Engineer: The target is phosphoglycolate phosphatase, with this sequence: MDMKEFMSQYFKVLTKKFKEIVPPDQMKKSLLAATGAMIHNSRPGKTNQEVFMETFVPLVNRPAAELTPLFDYFYTHEYKELRSYTTPDPVAGKVVGKLAGHGYRLVLATNPVFPYKAIMERMRWAGVDSFPWELVTAYEDSHYCKPNPCYYDEILRKIGLPGHRVLMVGNDTTMDLIASSLGIKTFLVTDYLIDKGDSTWQPDFKGRLHELLNYLNID

The starting minibinder is: MDILLSDGLNQNGDPKYSESTFLLQFALYGIKALKGEEAYEAALAKLTPRQQELVREFVEEVERES

Folding the sequences together gives this model.
């Protein structure tokens, strides 16, 4: 996936959807600021969606009742057009399928700044939407974002497990290795590795995504 | 055992333009837009030199578009 092109098209289509009530430049800047508010929020008590809307509504000066239907329509319809900017790797679907087939319980640990509808559609593009996900983190139900450790603590609370009974499989040293602070074991995937050099956490294991199966002794 | 799977595992791309890079850029832009220049520079100073470069480039581009 060319993430730069995907995000460019995402903002283009979304700002166009709102152009009759919010000028495109104001829309883009308001989206960026409200998304930023979700990401740096450290106060408990509000979901990421609530933080987004309480920031976004004043910035665009439109009532939430006018905005919500447009967001709902966009994520139901126009969002699907973005599939053509993605290049899903079938290895991920094969690995997920083997994990589910061996009785592992699975959580999709997104950075929860998008609605569940958007995340579900991305799962469809990747061919992983039909597996029995225990939890999919989304902005409707999450109160924190990566790399805040509270994000991972919230997951542990929801699944009812201590960190040492959980394995985090991620490719981003900044966002994913911090899970170790809660006793979560980490497998750092070297396929499309994202390493900005700012993490002091070392992974428990490191390898290509298909090598995860070897680590877990899965044929 | 429960396995947490990052949604970035199905992405093909340059790490410079990863989802986590965009979210970092959005976070710092949000601080600047909502809390002002002093708060932005303070938050930026906590980042690595590489991250500071990525954030400055993004924020300057967004502001140029206005």
């Amino acid at each position: 996936m060319d993430m730069k092109e995907f995000m460019s098209q995402y903002f283009k289509v979304l700002t166009k959807k709102f152009k009759e009530i919010v000028p495109p430049d104001q829309m883009k800047k308001s989206l960026l600021a409200a998304t930023g508010a979700m990401i740096h929020n450290s106060r408990p008590g509000k979901t990421n969606q609530e933080v987004f809307m309480e920031t976004f509504v004043p910035l665009v000066n439109r009532p939430a009742a006018e905005l919500t239907p447009l967001f709902d329509y966009f994520y139901t319809h126009e969002y699907k057009e973005l599939r053509s900017y993605t290049t899903p790797d079938p290895v991920a679907g094969k690995v997920v399928g083997k994990l589910a087939g061996h009785g592992y319980r699975l959580v999709l640990a997104t950075n929860p700044v998008f609605p569940y509808k958007a995340i579900m559609e991305r799962m469809r593009w990747a061919g992983v939407d039909s597996f029995p996900w225990e939890l999919v983190t989304a902005y409707e139900d999450s109160h924190y974002c990566k790399p805040n450790p509270c994000y991972y603590d919230e997951i542990l609370r929801k699944i009812g497990l201590p960190g040492h009974r959980v394995l985090m499989v991620g490719n981003d040293t900044t966002m994913d290795l911090i899970a170790s602070s809660l006793g979560i074991k980490t497998f750092l995937v070297t396929d499309y590795l994202i390493d900005k050099g700012d993490s002091t956490w070392q992974p428990d294991f490191k390898g290509r995504l298909h090598e995860l199966l070897n680590y877990l002794n899965i044929d | 055992m429960d396995i947490l799977l990052s949604d970035g595992l199905n992405q093909n791309g340059d790490p410079k333009y990863s989802e986590s890079t965009f979210l970092l850029q959005f976070a710092l832009y949000g601080i600047k837009a909502l809390k002002g220049e002093e708060a932005y520079e303070a938050a930026l100073a906590k980042l690595t030199p590489r991250q500071q470069e990525l954030v400055r480039e993004f924020v300057e581009e967004v502001e140029r578009e206005s």

Analyst: All structures and binding changes here are computational predictions, not measurements.

Engineer: Binder Gln51 touches and hydrogen-bonds to target Asp198. Would skipping Gln51 to His mean missing a better binder?

Analyst: No, predicted binding is about the same. His keeps the hydrogen bond, which probably explains the tie, and also touches target Lys196. The starting design remains the running best.

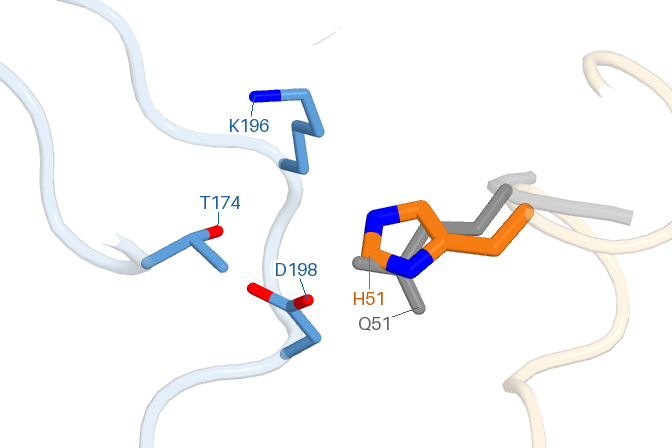
Gln51 to His near target Lys196 and Asp198, with the old side chain gray, the new one orange and target residues blue. The close-ups each come from a single predicted structure, whose polar contacts are dashed; only those that persist from model to model count as bonds in the text.

Engineer: Binder Leu4, on the strand, sits against target Val107, Ile155, Val166 and Met168. Does Leu4 to Glu raise, lower or preserve binding?

Analyst: It lowers predicted binding, so Leu stays. Glu switches backbone partners and lies against target Leu99 and Val169, greasy surroundings that likely suit a charge poorly.

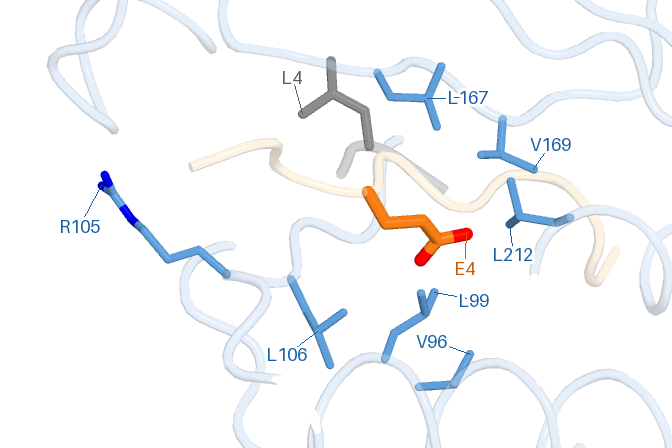
Leu4 to Glu, with target Leu99, Arg105 and Val169.

Engineer: Binder Ser6 pairs with the backbone of target Val169, while binder Asn12 pairs with target Met1 and touches Tyr192. Say we make Ser6 to Leu and Asn12 to Ser. Gain, loss or no real change?

Analyst: A predicted gain, and both edits enter the running best. Leu6 nestles against target Trp133 and Val169 and pairs with Val107 and Ala109, while Ser12 hydrogen-bonds to the target Met1 backbone. The strand appears to slide by one residue, taking binder Asp2 away from target Glu134 and Ile159. Burying Leu plausibly helps, but neither edit is tested alone.

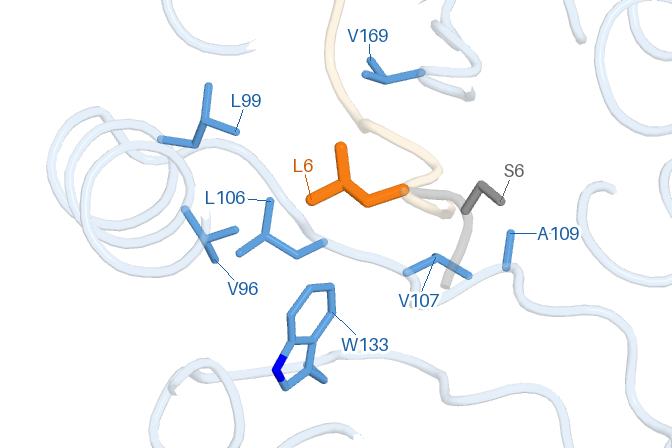
Ser6 to Leu, with target Val107, Ala109, Trp133 and Val169.

Engineer: Binder Leu9, in a loop, now touches target Ala92, Val96, Val128 and Trp133. Ser20, in the binder's first helix, hydrogen-bonds to target Asp172 and Lys196. How does Leu9 to Tyr with Ser20 to Tyr compare with the running best?

Analyst: Its predicted affinity falls far short. Tyr9 only grazes target Met1, and Tyr20 meets target Pro147, Thr174 and Met175 without serine's hydrogen bonds. Either ring may be too bulky for its site.

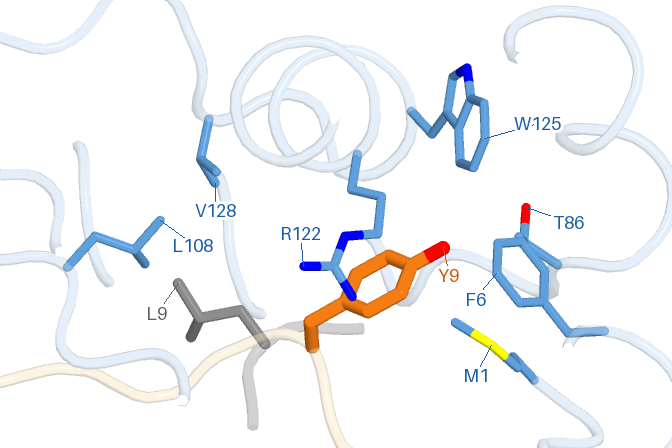
Leu9 to Tyr, with target Met1, Trp125 and Val128.

Engineer: Is binding lost with Leu9 to Ile, starting from that same hydrophobic pocket?

Analyst: Yes, predicted binding declines. Ile keeps target Ala92 and reaches Leu209, but leaves Val96, Val128 and Trp133. Branching next to the backbone probably fits this pocket less well.

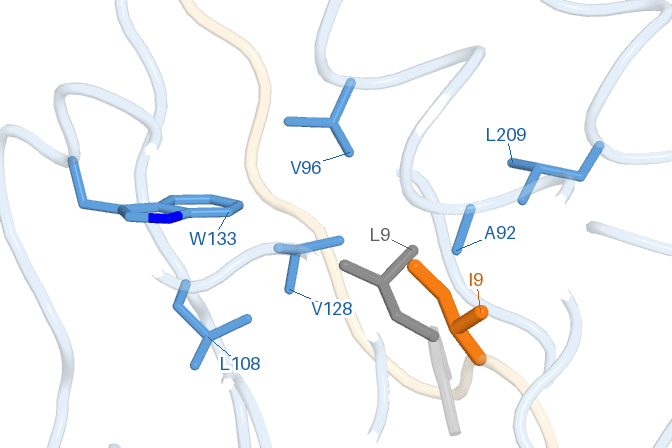
Leu9 to Ile, with target Ala92, Val96, Trp133 and Leu209.

Engineer: Binder Ile3 lies against target Arg105, Val107, Ile159, Leu161 and Val166. Would dropping Ile3 to Val mean missing a better binder?

Analyst: Yes, it is predicted to bind better and joins the running best. Val keeps target Arg105, Ile159 and Leu161, and its backbone pairs with Arg165 as well as Leu167. The smaller side chain may let the strand settle more closely.

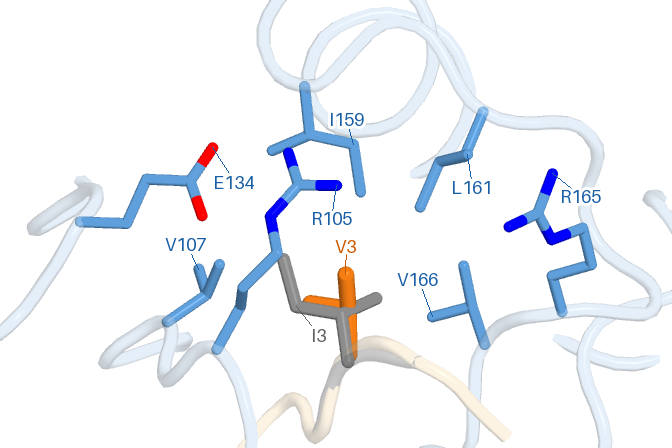
Ile3 to Val, with target Arg105, Ile159, Leu161 and Arg165.

Engineer: Binder Glu65, in the third helix, forms a salt bridge with target Lys28. Does Glu65 to Asp raise, lower or preserve binding?

Analyst: It preserves predicted binding. The shorter Asp loses the bridge and just brushes target Asp25, suggesting the bridge adds little. Ties are not carried forward, so Glu stays.

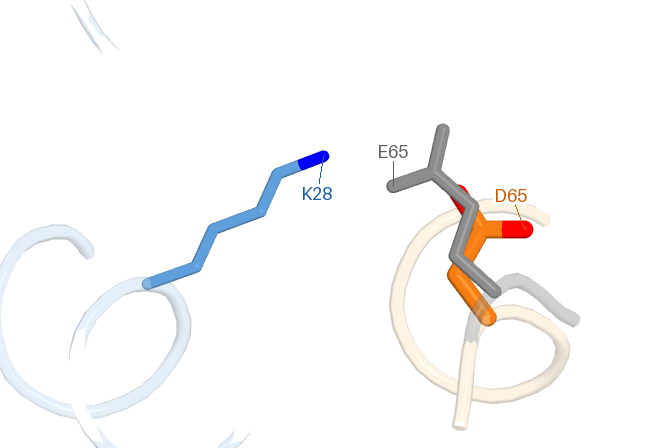
Glu65 to Asp, with target Lys28.

Engineer: Binder Leu9 contacts target Ala92, Val96 and Trp133, and binder Ala27 touches target Ile39. Take Leu9 to Ile with Ala27 to Tyr. Gain, loss or no real change?

Analyst: A predicted loss. Ile9 again sits by target Ala92 and Leu209. Tyr27 touches target Ile39 and His40, while binder Ile31 loses that histidine. Ile9 was unfavorable alone and could explain the result, leaving Tyr27's effect unclear.

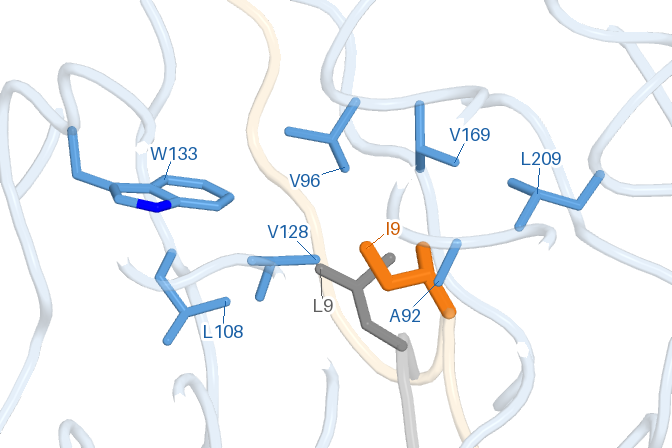
Leu9 to Ile, with target Ala92, Val96, Trp133 and Leu209.

Engineer: Binder Asp2 makes a salt bridge with target Arg165, and binder Leu4 now rests on target Leu99, Tyr104 and Leu167. How does Asp2 to Glu with Leu4 to Ile compare with the running best?

Analyst: It matches closely in predicted affinity. Glu2 keeps the bridge and adds target Leu161, while Ile4 gives up target Leu167. Both retain their backbone pairing, which may matter more.

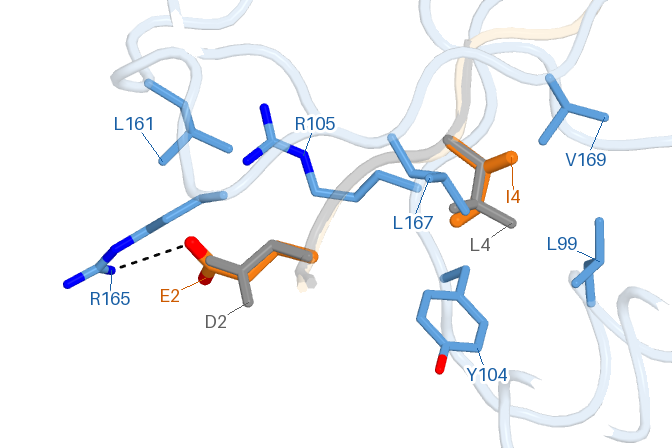
Asp2 to Glu and Leu4 to Ile, with target Leu99, Tyr104, Leu161 and Arg165.

Engineer: From those same Leu4 contacts, is binding lost with Leu4 to Ile alone?

Analyst: No, it is predicted to hold. Ile keeps its backbone pairing and target Tyr104 and Leu167, though not Leu99. Binder Leu9 also trades target Val96 and Trp133 for Val128. Position 4 seems to accept either hydrophobic shape.

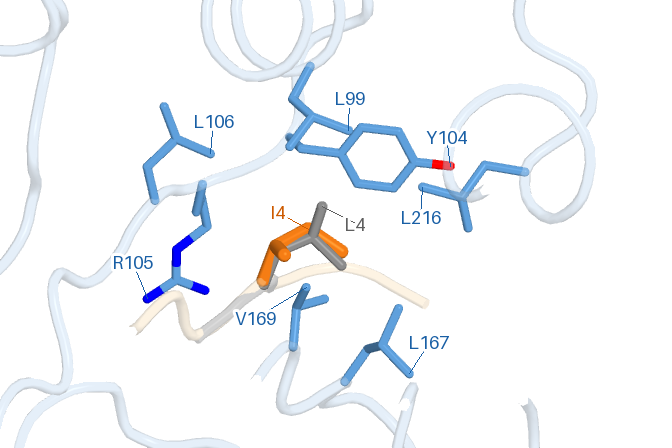
Leu4 to Ile, with target Leu99, Tyr104 and Leu167.

Engineer: Binder Ser66 hydrogen-bonds to target Lys29. Would skipping Ser66 to Asn, combined with Leu4 to Ile in that same patch, mean missing a better binder?

Analyst: No, modelled binding is about the same. Ile4 again touches target Tyr104 and Leu167, while Asn66 loses the hydrogen bond and skims target Asp25. A bond at the chain's tip is probably worth little.

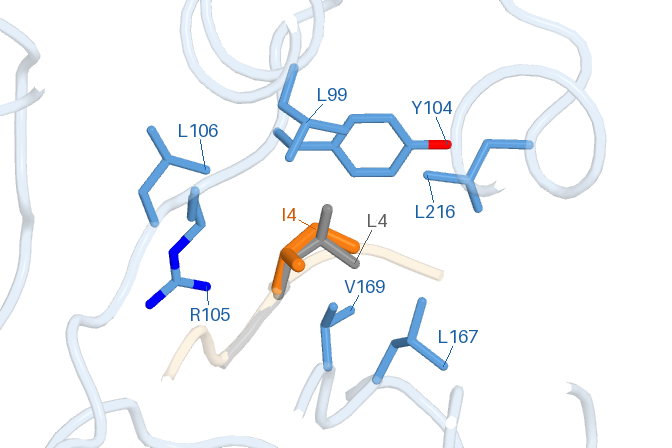
Leu4 to Ile, with target Leu99, Tyr104 and Leu167.

Engineer: Consider Glu65 to Pro, at the binder's salt bridge to target Lys28. Does it raise, lower or preserve binding?

Analyst: It preserves computed binding. Pro makes no lasting contact, and binder Ser66 loses its bond to target Lys29. Proline disrupts helices, but likely has little to disturb so near the terminus.

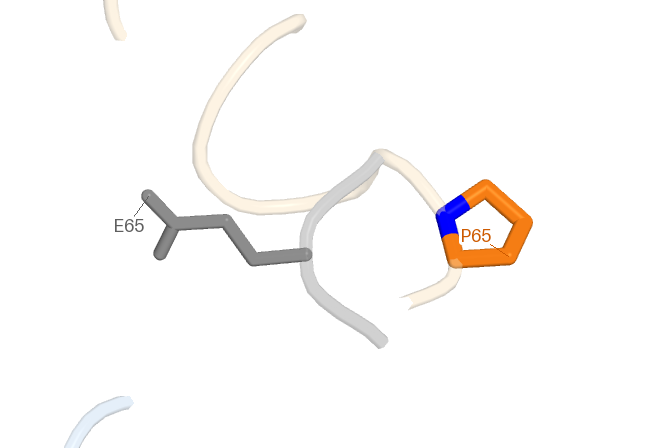
Glu65 to Pro, with the old binder overlaid on the new pose and no target residue near enough to draw.

Engineer: Binder Phe22, in the first helix, leans on target Met3, Lys4 and Met7. Say we make Phe22 to Tyr. Gain, loss or no real change?

Analyst: No real change is predicted. Tyr meets the same residues, so the ring probably does the work and the hydroxyl adds little.

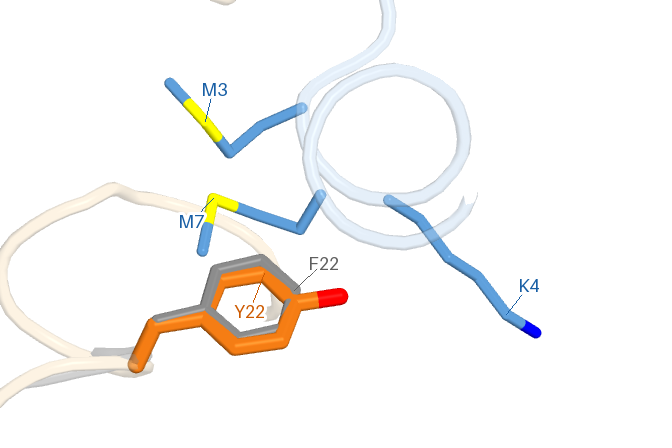
Phe22 to Tyr, with target Met3, Lys4 and Met7.

Engineer: Binder Thr48 touches target Asp198, and binder Val62 touches target Lys29 and Leu32. How does Thr48 to Asp with Val62 to Ile compare with the running best?

Analyst: They are closely matched in predicted affinity. Asp48 leaves target Asp198 and scarcely reaches Lys196. Ile62 keeps valine's partners, so its extra carbon apparently finds nothing new.

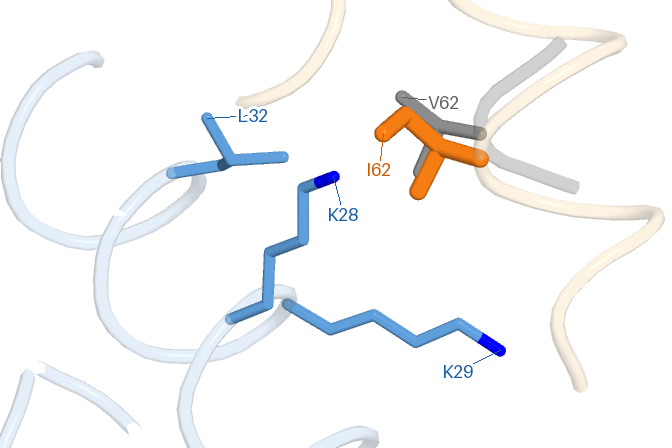
Val62 to Ile, with target Lys28, Lys29 and Leu32.

Engineer: Binder Ser20 hydrogen-bonds to target Asp172 and Lys196 and touches Met175. Is binding lost with Ser20 to Glu?

Analyst: Yes, predicted binding declines, so Ser stays. Glu still touches target Met175, but loses the hydrogen bonds and presses its negative charge against Asp172. Repulsion likely contributes, and Tyr lost those bonds too, suggesting a site for a small polar residue.

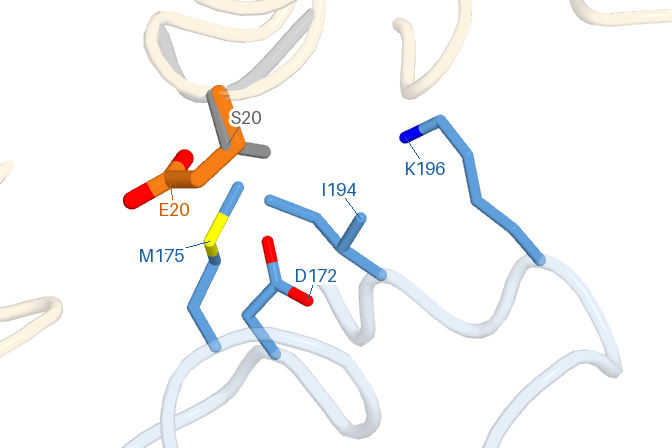
Ser20 to Glu, with target Asp172, Met175 and Lys196.

Engineer: Binder Met1 lies along target Arg165, Val166, Leu167 and Lys185. Would dropping Met1 to Phe mean missing a better binder?

Analyst: No, expected binding is about the same. Phe keeps those partners and adds target Phe205 and Leu216. The contacts don't explain why this brings no gain.

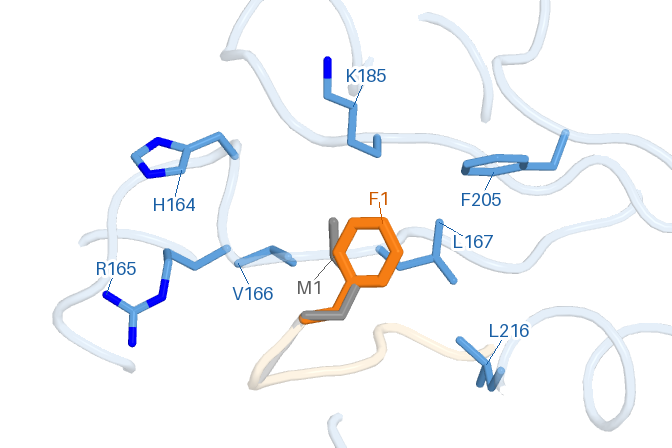
Met1 to Phe, with target Leu167, Lys185, Phe205 and Leu216.

Engineer: Consider Thr48 to Glu, where the binder's loop touches target Asp198. Does it raise, lower or preserve binding?

Analyst: It preserves predicted binding. Glu finds no stable partner, so that contact seems dispensable.

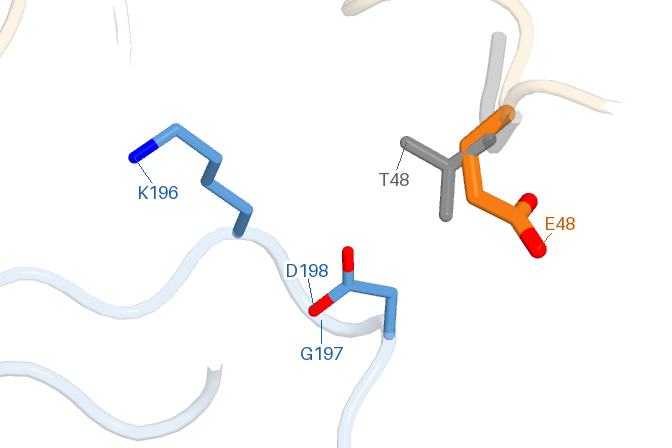
Thr48 to Glu, with target Lys196, Gly197 and Asp198.

Engineer: Which design is best overall?

Analyst: The one carrying Ile3 to Val, Ser6 to Leu and Asn12 to Ser. It is predicted to bind far better than the start, with a confidently modelled interface. Its sequence is: MDVLLLDGLNQSGDPKYSESTFLLQFALYGIKALKGEEAYEAALAKLTPRQQELVREFVEEVERES

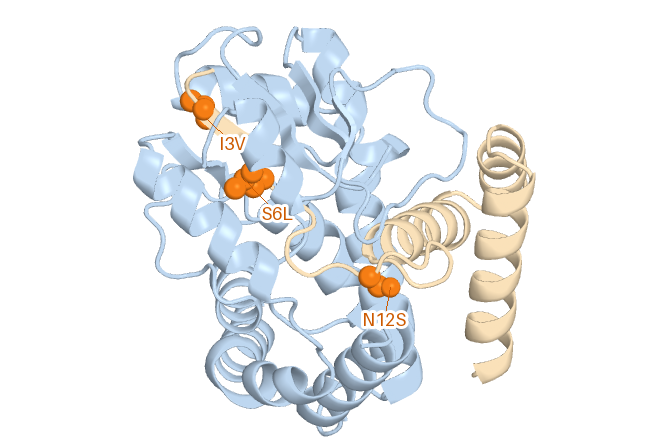
The final complex, with the target pale blue, the binder pale orange and side chains that differ from the start as orange spheres.

Engineer: What does this target want from a binder?

Analyst: The predictions favor a hydrophobic strand whose backbone pairs with target Arg105 through Ala109 on one side and Arg165 through Val169 on the other. On the binder, that means Val over Ile at 3, Leu or Ile at 4, and Leu at 5 and 6, though Leu5 is never varied and Leu6 shares its credit with Ser12. They also favor Leu9 in the pocket by target Ala92 and Trp133, and a small polar Ser20 between target Asp172 and Lys196.

Binder position 22 accepts Phe or Tyr. Binder Leu23, Phe26, Tyr29 and Leu34 cover target helices, but no step tests them. Edits at binder positions 1, 2, 48, 51, 62, 65 and 66 make little predicted difference. The changes to avoid are Glu at 4 or 20, Ile at 9, and Tyr at 9 and 20 together.